User: An aspartate on a target helix makes backbone hydrogen bonds with my nanobody's CDR3 loop. What surrounds it?

The target is an Immunity protein 30 domain-containing protein from Bacillota: MFKELDNLLSAETTVDSWYDDGCVIASEILSEFSSSDWDILSNQVLSKPIEWQRKIAYCLDNKCSVHELNILISLLSTNDEELFEICIDTLRSYSSQESKNMILDNPQILQRVNDLLPTASIPVRKMLEDFLAKIRS

The starting nanobody is: QVQLVESGGGLVQPGGSLRLSCAASRSISSLFITGWYRQAPGKERESVASHYGEDITDYADSVKGRFTISRDNAKNTVYLQMNSLKPEDTAVYYCTTSKGLFGRLSWGQGTQVTVSS

Computed backbone of the complex, before any changes:
Amino acid sequence: MFKELDNLLSAETTVDSWYDDGCVIASEILSEFSSSDWDILSNQVLSKPIEWQRKIAYCLDNKCSVHELNILISLLSTNDEELFEICIDTLRSYSSQESKNMILDNPQILQRVNDLLPTASIPVRKMLEDFLAKIRS
Amino acid sequence: QVQLVESGGGLVQPGGSLRLSCAASRSISSLFITGWYRQAPGKERESVASHYGEDITDYADSVKGRFTISRDNAKNTVYLQMNSLKPEDTAVYYCTTSKGLFGRLSWGQGTQVTVSS
Repeated sequence: MFKELDNLLSAETTVDSWYDDGCVIASEILSEFSSSDWDILSNQVLSKPIEWQRKIAYCLDNKCSVHELNILISLLSTNDEELFEICIDTLRSYSSQESKNMILDNPQILQRVNDLLPTASIPVRKMLEDFLAKIRS
Repeated sequence: QVQLVESGGGLVQPGGSLRLSCAASRSISSLFITGWYRQAPGKERESVASHYGEDITDYADSVKGRFTISRDNAKNTVYLQMNSLKPEDTAVYYCTTSKGLFGRLSWGQGTQVTVSS
């Protein structure tokens, strides 16, 4: 299953085609992931091109599992501001106390969110503020 | 992915009111953006009202003070209360949603609103 995902994410697509069609296919592939597939993904995700990383980050709320959350937390170390924002947007789907605790165990995430707020565009700021409200509740 | 069904459109006199409803096929509390667009004949679609998260709303200048967007999470329904209606409000009104800031909007089929004497 990982190779199938890698082929999909490596394919040249438009942003619109990815959000409309590609992410649905990716979510179906991720639903079939074994523990071995998750280990391969965890070991390789940060070595993939930035567009590959942006594509998957949007889709990692399929089941909101610990596997998906660990990948998102790995991606949050990125220097790419768009990828960081996509990851935070995806994290807003995670509502369990376990997920919140895992996010809070990485305090640099909230620190970076707070650092972005003063200069964020209005839509991005609203998304970041919604994230902070949910994690603190 | 999200199925949206609008209702509550119709014919109304100028100065009248209508309440549009939009039933969603999944929990609207998990959706970041819910909103309404409209399209008059021969014109481009335009945003009318948007709800971001739980408590942030935004309105087109042409409808501020007359239209109110709201949600009922228990019924998975988004509303647009339209007061002091004008002939220029005549359009097909579309319910829209997105789970997050990134991604494309999902659209309903639309409901016709006609403001005429």

Model: That is Asp89, numbering each chain sequentially. Around it the target offers a nonpolar patch at Pro123, Val124 and Met127, basic Arg92 and Lys126, and an acidic flank including Asp20 and Asp61. All structures and outcomes here are predictions, with no measurements behind them.

User: In the nanobody, Phe32 rests on the target's Arg92, Lys126, Met127 and Asp130, and Phe102 on Glu85, Ile86 and Asp89. Gly53 grazes Asp130, and Gly103 grazes Tyr19 and Tyr58. How does the mutant Phe32Ser, Gly53Asp, Phe102Tyr, Gly103Glu rank against the parent, the best design so far?

Model: Below it in predicted binding, with no reliable pose. The changes come together, so none can be singled out.

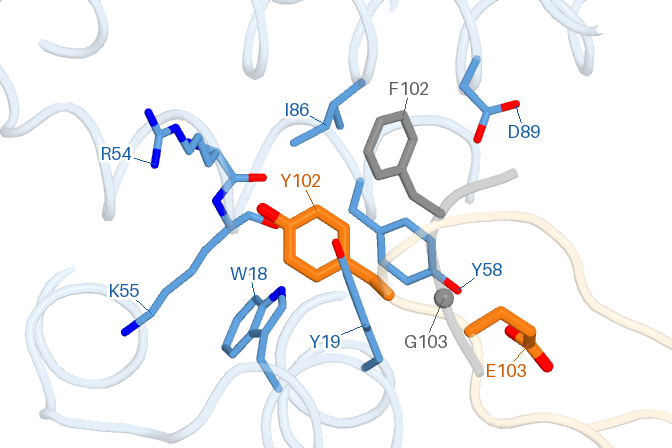
Phe102Tyr and Gly103Glu overlaid on the parent's pose near target Tyr58 and Asp89, with old side chains gray, new ones orange and target residues blue. Throughout, dashed lines are the polar contacts of just the one model drawn; the text counts only contacts that most of the models share.

User: Nanobody Arg104 forms salt bridges with target Asp16 and Asp20, and Glu54 brushes Asp130. Is Phe32Ile, Glu54Asn, Gly103Leu, Arg104His tighter, looser or the same?

Model: Looser, as modelled. Its placement is uncertain, so contacts cannot say why.

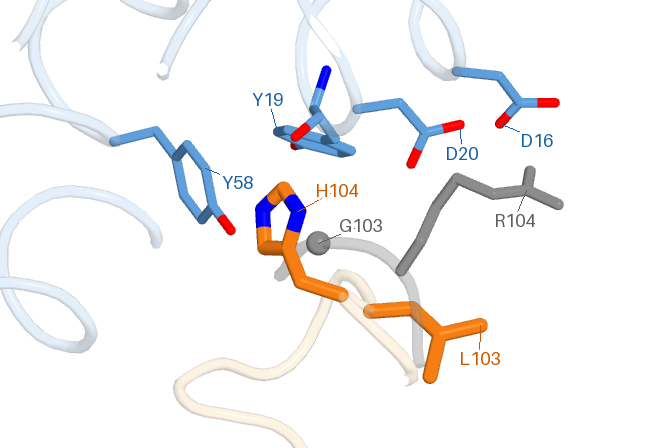
Arg104His and Gly103Leu overlaid on the parent's pose near target Asp16, Tyr19 and Asp20.

User: Nanobody Thr34, Asp58 and Leu105 make no steady contact, unlike Arg104. Are Thr34Leu, Asp58Glu, Arg104Pro and Leu105Arg a help, a hindrance or neither?

Model: A predicted help, and this becomes the parent. Pro104 trades the salt bridges for packing against target Tyr19 and Tyr58, Glu58 just reaches Ile122, and the others stay out of contact. Proline's ring may suit those aromatics, though its effect is not isolated.

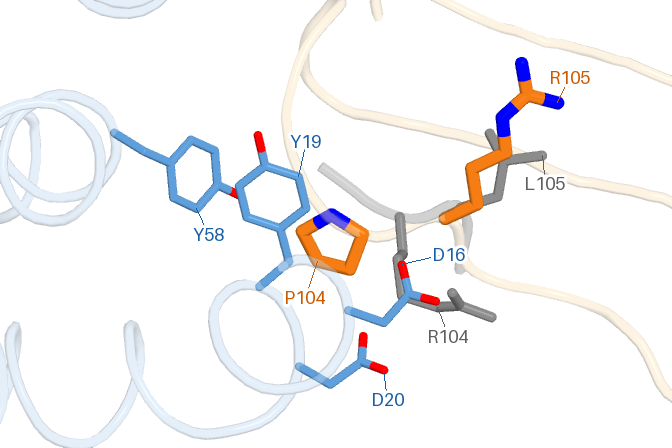
Arg104Pro and Leu105Arg, with target Asp16, Tyr19, Asp20 and Tyr58.

User: Where does Pro104Glu rank, replacing that ring against the tyrosines?

Model: Below the parent in the prediction, without a dependable pose. Glutamate probably loses the packing and brings like charge near target Asp20.

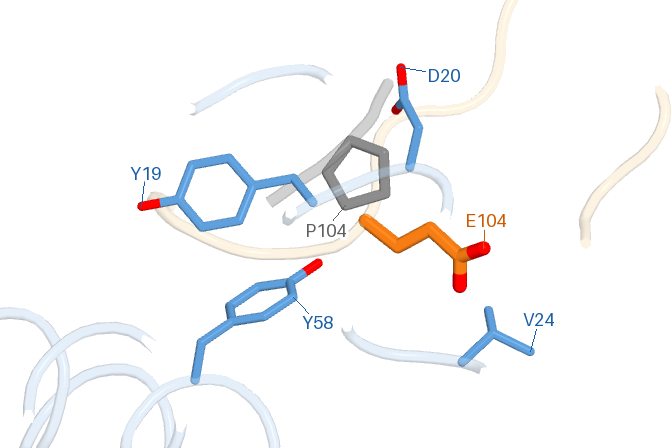
Pro104Glu beside target Tyr19, Asp20 and Tyr58.

User: Phe32 now lies on target Arg92, Lys126 and Met127, and Glu54 skims Lys126. What is the verdict on Phe32Arg, Glu54Arg, Phe102Trp, Gly103Asn?

Model: Far looser, by prediction, with no clear placement. Arginines facing basic residues or an oversized tryptophan could contribute.

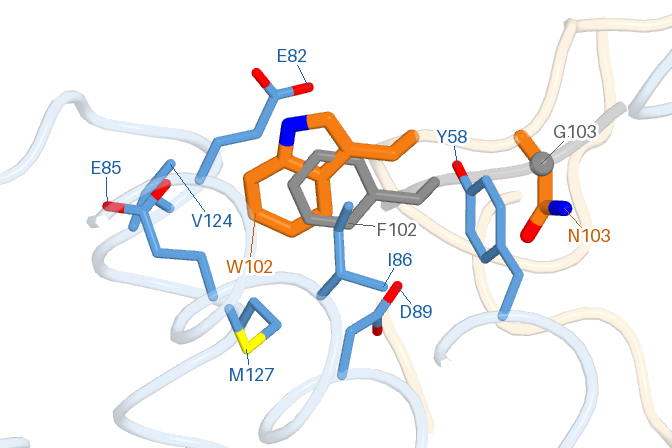
Phe102Trp and Gly103Asn near target Tyr58, Ile86 and Asp89.

User: Ile56 leans on target Lys126, and Phe102 on Glu85, Ile86 and Asp89. Do Ile56Met and Phe102Met help or hinder?

Model: They are expected to hinder greatly, and the pose is unresolved. Flexible methionines may fit less snugly than the residues they replace.

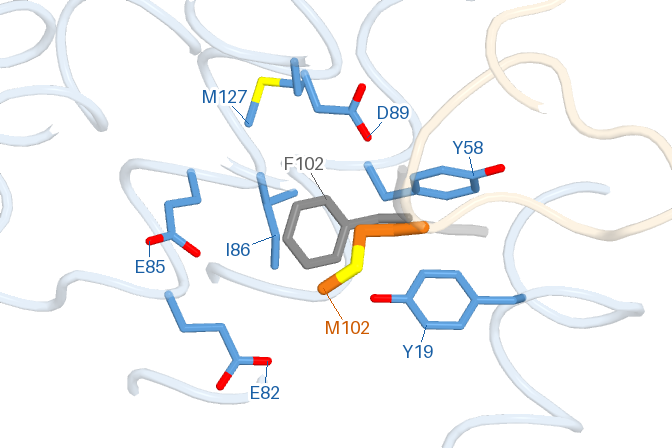
Phe102Met near target Glu85, Ile86 and Asp89.

User: How does Phe32Glu alone rank, given the ring's contacts with target Arg92, Lys126 and Met127?

Model: Far below the parent, as computed, with no trustworthy pose. Despite the positive charges, this spot seems to want nonpolar contact with methionine and the hydrocarbon stems of the basic side chains.

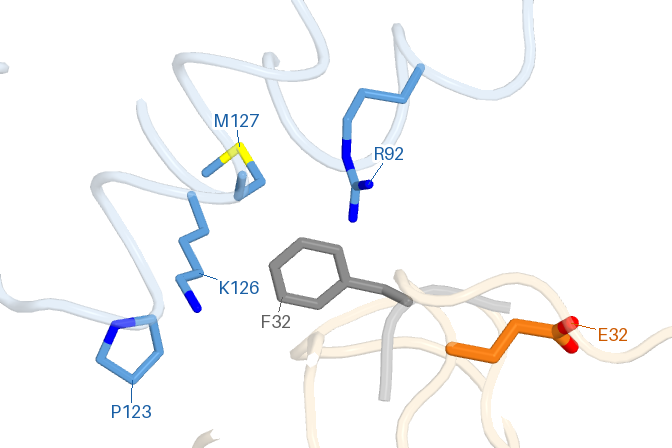
Phe32Glu near target Arg92, Lys126 and Met127.

User: And Phe32Leu at the same spot: tighter, looser or the same?

Model: About the same in predicted binding, so the parent stays. Leucine keeps Lys126 and Met127 but loses Arg92. Meanwhile, nanobody Tyr52 gains packing with Ile122, and Lys99 a backbone hydrogen bond to Arg92. Aromaticity appears dispensable here.

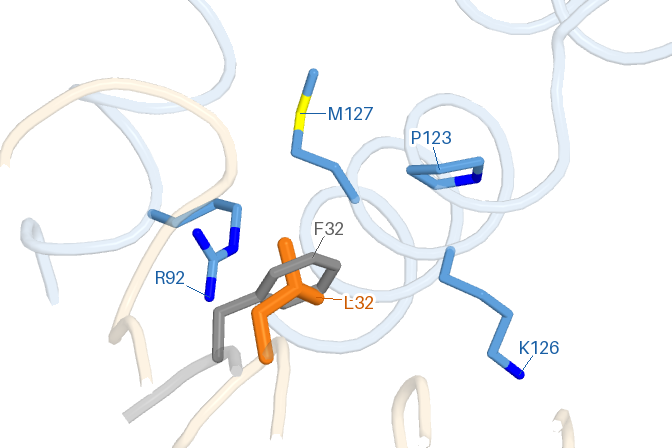
Phe32Leu near target Arg92, Lys126 and Met127.

User: Gly100 grazes target Asp89 and Arg92. Leu101 covers Pro123, Val124 and Met127, with a backbone hydrogen bond to Asp89. Are Gly100Pro and Leu101Pro a help or a hindrance?

Model: A large predicted hindrance, leaving no settled pose. Proline lacks an amide hydrogen and restricts the backbone, so it may break that bond or distort the loop.

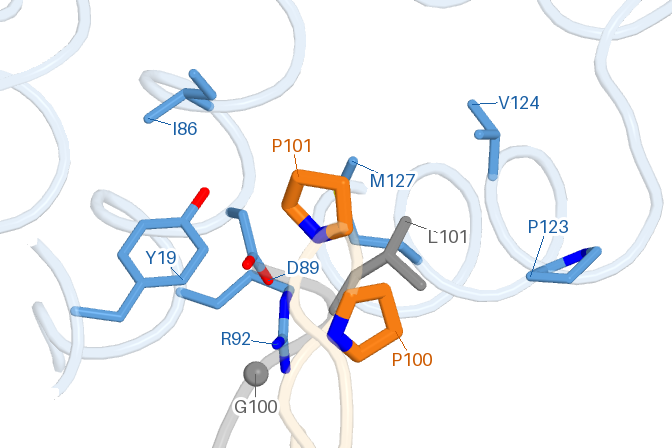
Leu101Pro and Gly100Pro overlaid on the parent's pose near target Asp89 and Val124.

User: Phe102 also makes a backbone hydrogen bond to target Asp89, and Gly103 brushes the tyrosines. Where does Phe102Pro with Gly103Leu rank?

Model: Far below the parent in the model, with no credible placement. Losing the ring and its bond, or crowding the glycine's space, could be responsible.

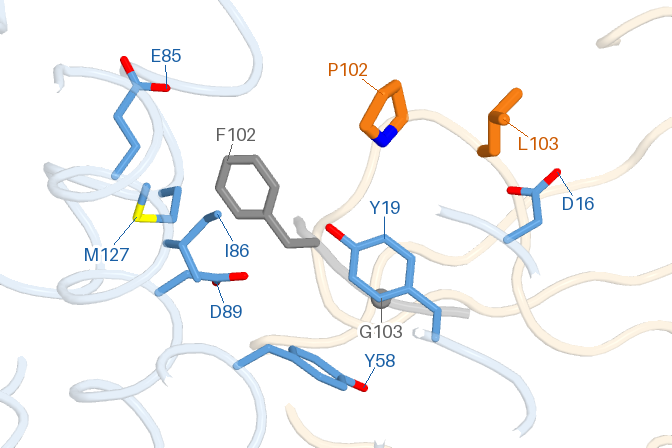
Phe102Pro and Gly103Leu overlaid on the parent's pose near target Tyr19, Ile86 and Asp89.

User: Along that same loop, from target Asp89 to the tyrosines, is Gly100Trp, Phe102Leu, Gly103Ile, Pro104His tighter or looser?

Model: Much looser, as predicted, and its pose is uncertain. Bulky replacements for glycine may not fit this turn.

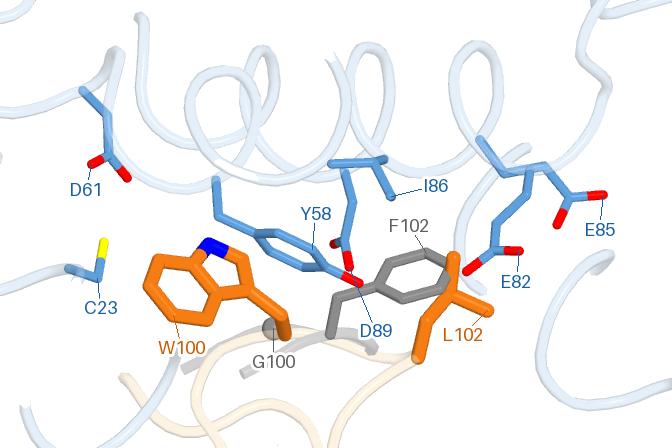
Phe102Leu and Gly100Trp near target Tyr58, Asp61 and Asp89.

User: In CDR2, Glu54 skims target Lys126 and Ile56 rests against it. Do Glu54Asp and Ile56Pro help, hinder or neither?

Model: They help in the prediction, and both carry forward. Asp54 has no steady contact, while Pro56 still meets Lys126. The contacts do not explain the gain.

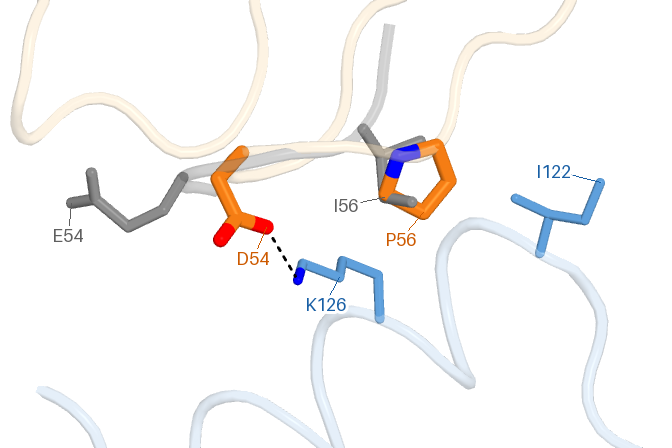
Ile56Pro and Glu54Asp, with target Ile122 and Lys126.

User: Tyr52 now lies across target Ile122, Pro123 and Lys126, while Gly53 makes no lasting contact. How does Tyr52Leu with Gly53Asp rank?

Model: Far below the parent in computed binding, without a reliable pose. Leucine may cover less surface than the ring, or aspartate may be repelled by target Asp130.

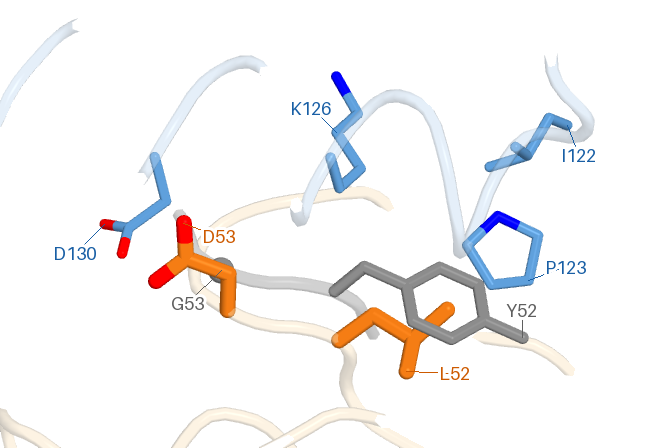
Tyr52Leu and Gly53Asp near target Ile122, Lys126 and Asp130.

User: What is the verdict on Pro56Val, at the contact with target Lys126?

Model: Far tighter, by prediction, making it the new parent. Valine touches Lys126 just as isoleucine and proline do, so contacts leave the difference unexplained. Perhaps a compact side chain fits best without proline's backbone constraint.

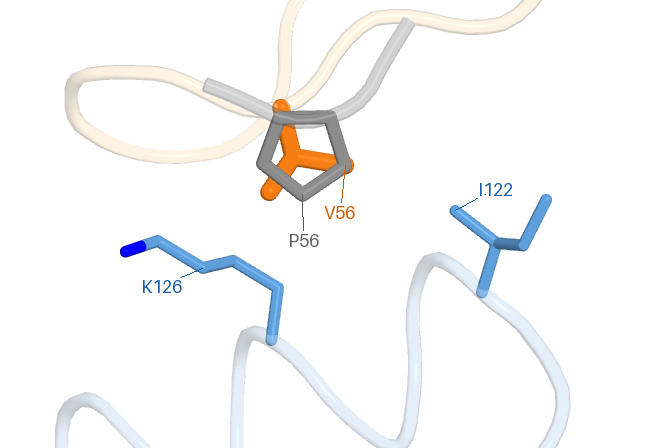
Pro56Val beside target Ile122 and Lys126.

User: Phe32, Tyr52 and Val56 all meet target Lys126, and the nanobody's Glu58 rests on Ile122. Are Phe32Arg, Tyr52Phe, Val56Ile and Glu58Phe a help or a hindrance?

Model: A large hindrance, as modelled, with no convincing pose. Charge at position 32 is a plausible cause, given Phe32Glu, but the other changes may matter too.

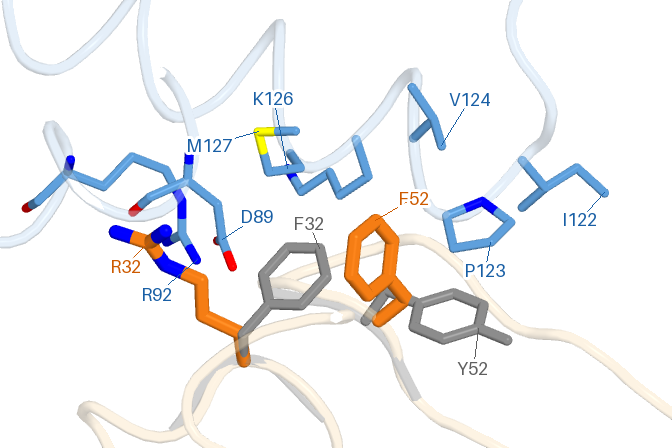
Phe32Arg and Tyr52Phe overlaid on the parent's pose near target Arg92, Ile122 and Lys126.

User: Leu101 bonds to target Asp89 and covers Pro123, Val124 and Met127. Where does Leu101Ile rank?

Model: Below the parent in predicted binding. All those contacts persist, so they do not account for it. Branching nearer the backbone may fit less well.

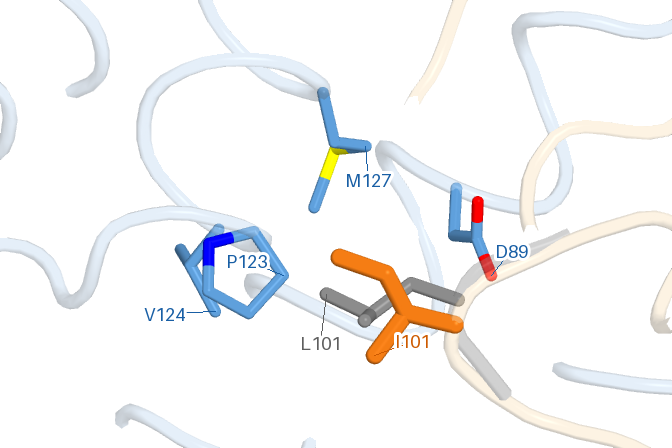
Leu101Ile with target Asp89, Pro123, Val124 and Met127.

User: Nanobody Asp55 forms a salt bridge with target Lys126, and Gly103 still grazes the tyrosines. Is Asp55Tyr with Gly103Asp tighter, looser or the same?

Model: Far looser in the model, and the pose shifts. Tyr55 lies along target Asp130, Ala133, Lys134 and Ser137, hydrogen bonding to Asp130 and Ser137, while Asp103 meets Tyr19. Nanobody Asp54 gains bonds to Asp130 and Lys134, and Val56 reaches Glu129. However, the Lys126 salt bridge goes, Phe32 leaves Lys126, and Tyr52 leaves Ile122 and Pro123. The new contacts apparently cannot repay those losses.

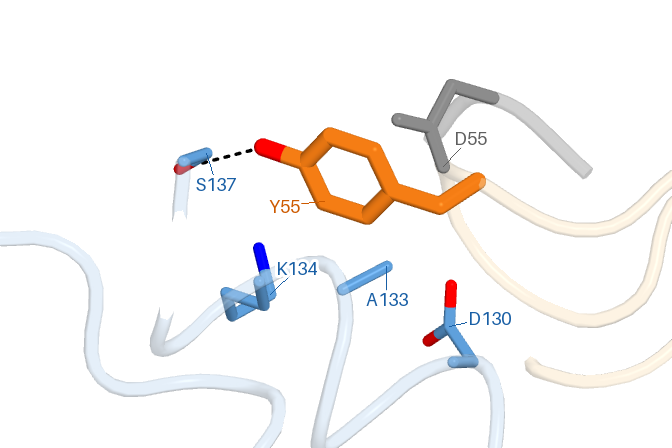
Asp55Tyr near target Asp130, Ala133, Lys134 and Ser137, with the parent overlaid on the new pose.

User: Which design is best overall, and what does this target want?

Model: The best carries Thr34Leu, Glu54Asp, Ile56Val, Asp58Glu, Arg104Pro and Leu105Arg. It is predicted to bind far better than the start, with a confidently modelled interface: QVQLVESGGGLVQPGGSLRLSCAASRSISSLFILGWYRQAPGKERESVASHYGDDVTEYADSVKGRFTISRDNAKNTVYLQMNSLKPEDTAVYYCTTSKGLFGPRSWGQGTQVTVSS

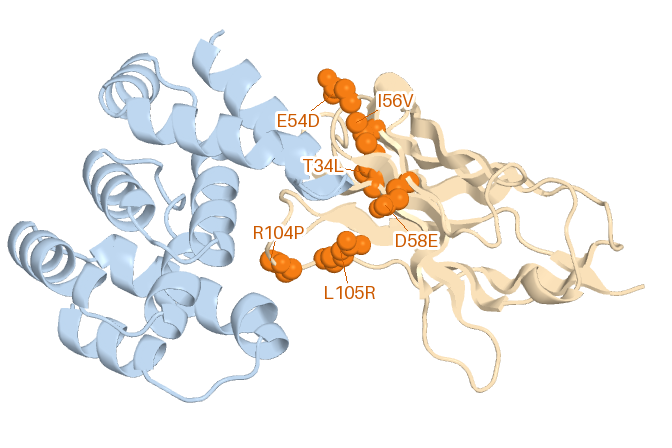
The final complex, with the target pale blue, the nanobody pale orange and side chains that differ from the start as orange spheres.

In CDR3, the predictions favor Leu101 on the target's nonpolar patch and Phe102 against Glu85 and Ile86, both making backbone hydrogen bonds to Asp89. Beside them, Lys99 pairs with target Asp61, and Pro104 sits against Tyr19 and Tyr58.

Around target Lys126, they favor a hydrophobic residue at nanobody position 32, either phenylalanine or leucine, and valine at 56. The best design also keeps Tyr52 and Glu58 on target Ile122, and Asp55 paired with Lys126.

They disfavor glutamate at nanobody positions 32 and 104, and isoleucine at 101. Every mutant replacing Tyr52, Phe102 or the glycines at 53, 100 and 103 also ranks lower, but those changes always come with others, so keeping these residues is prudent rather than individually established.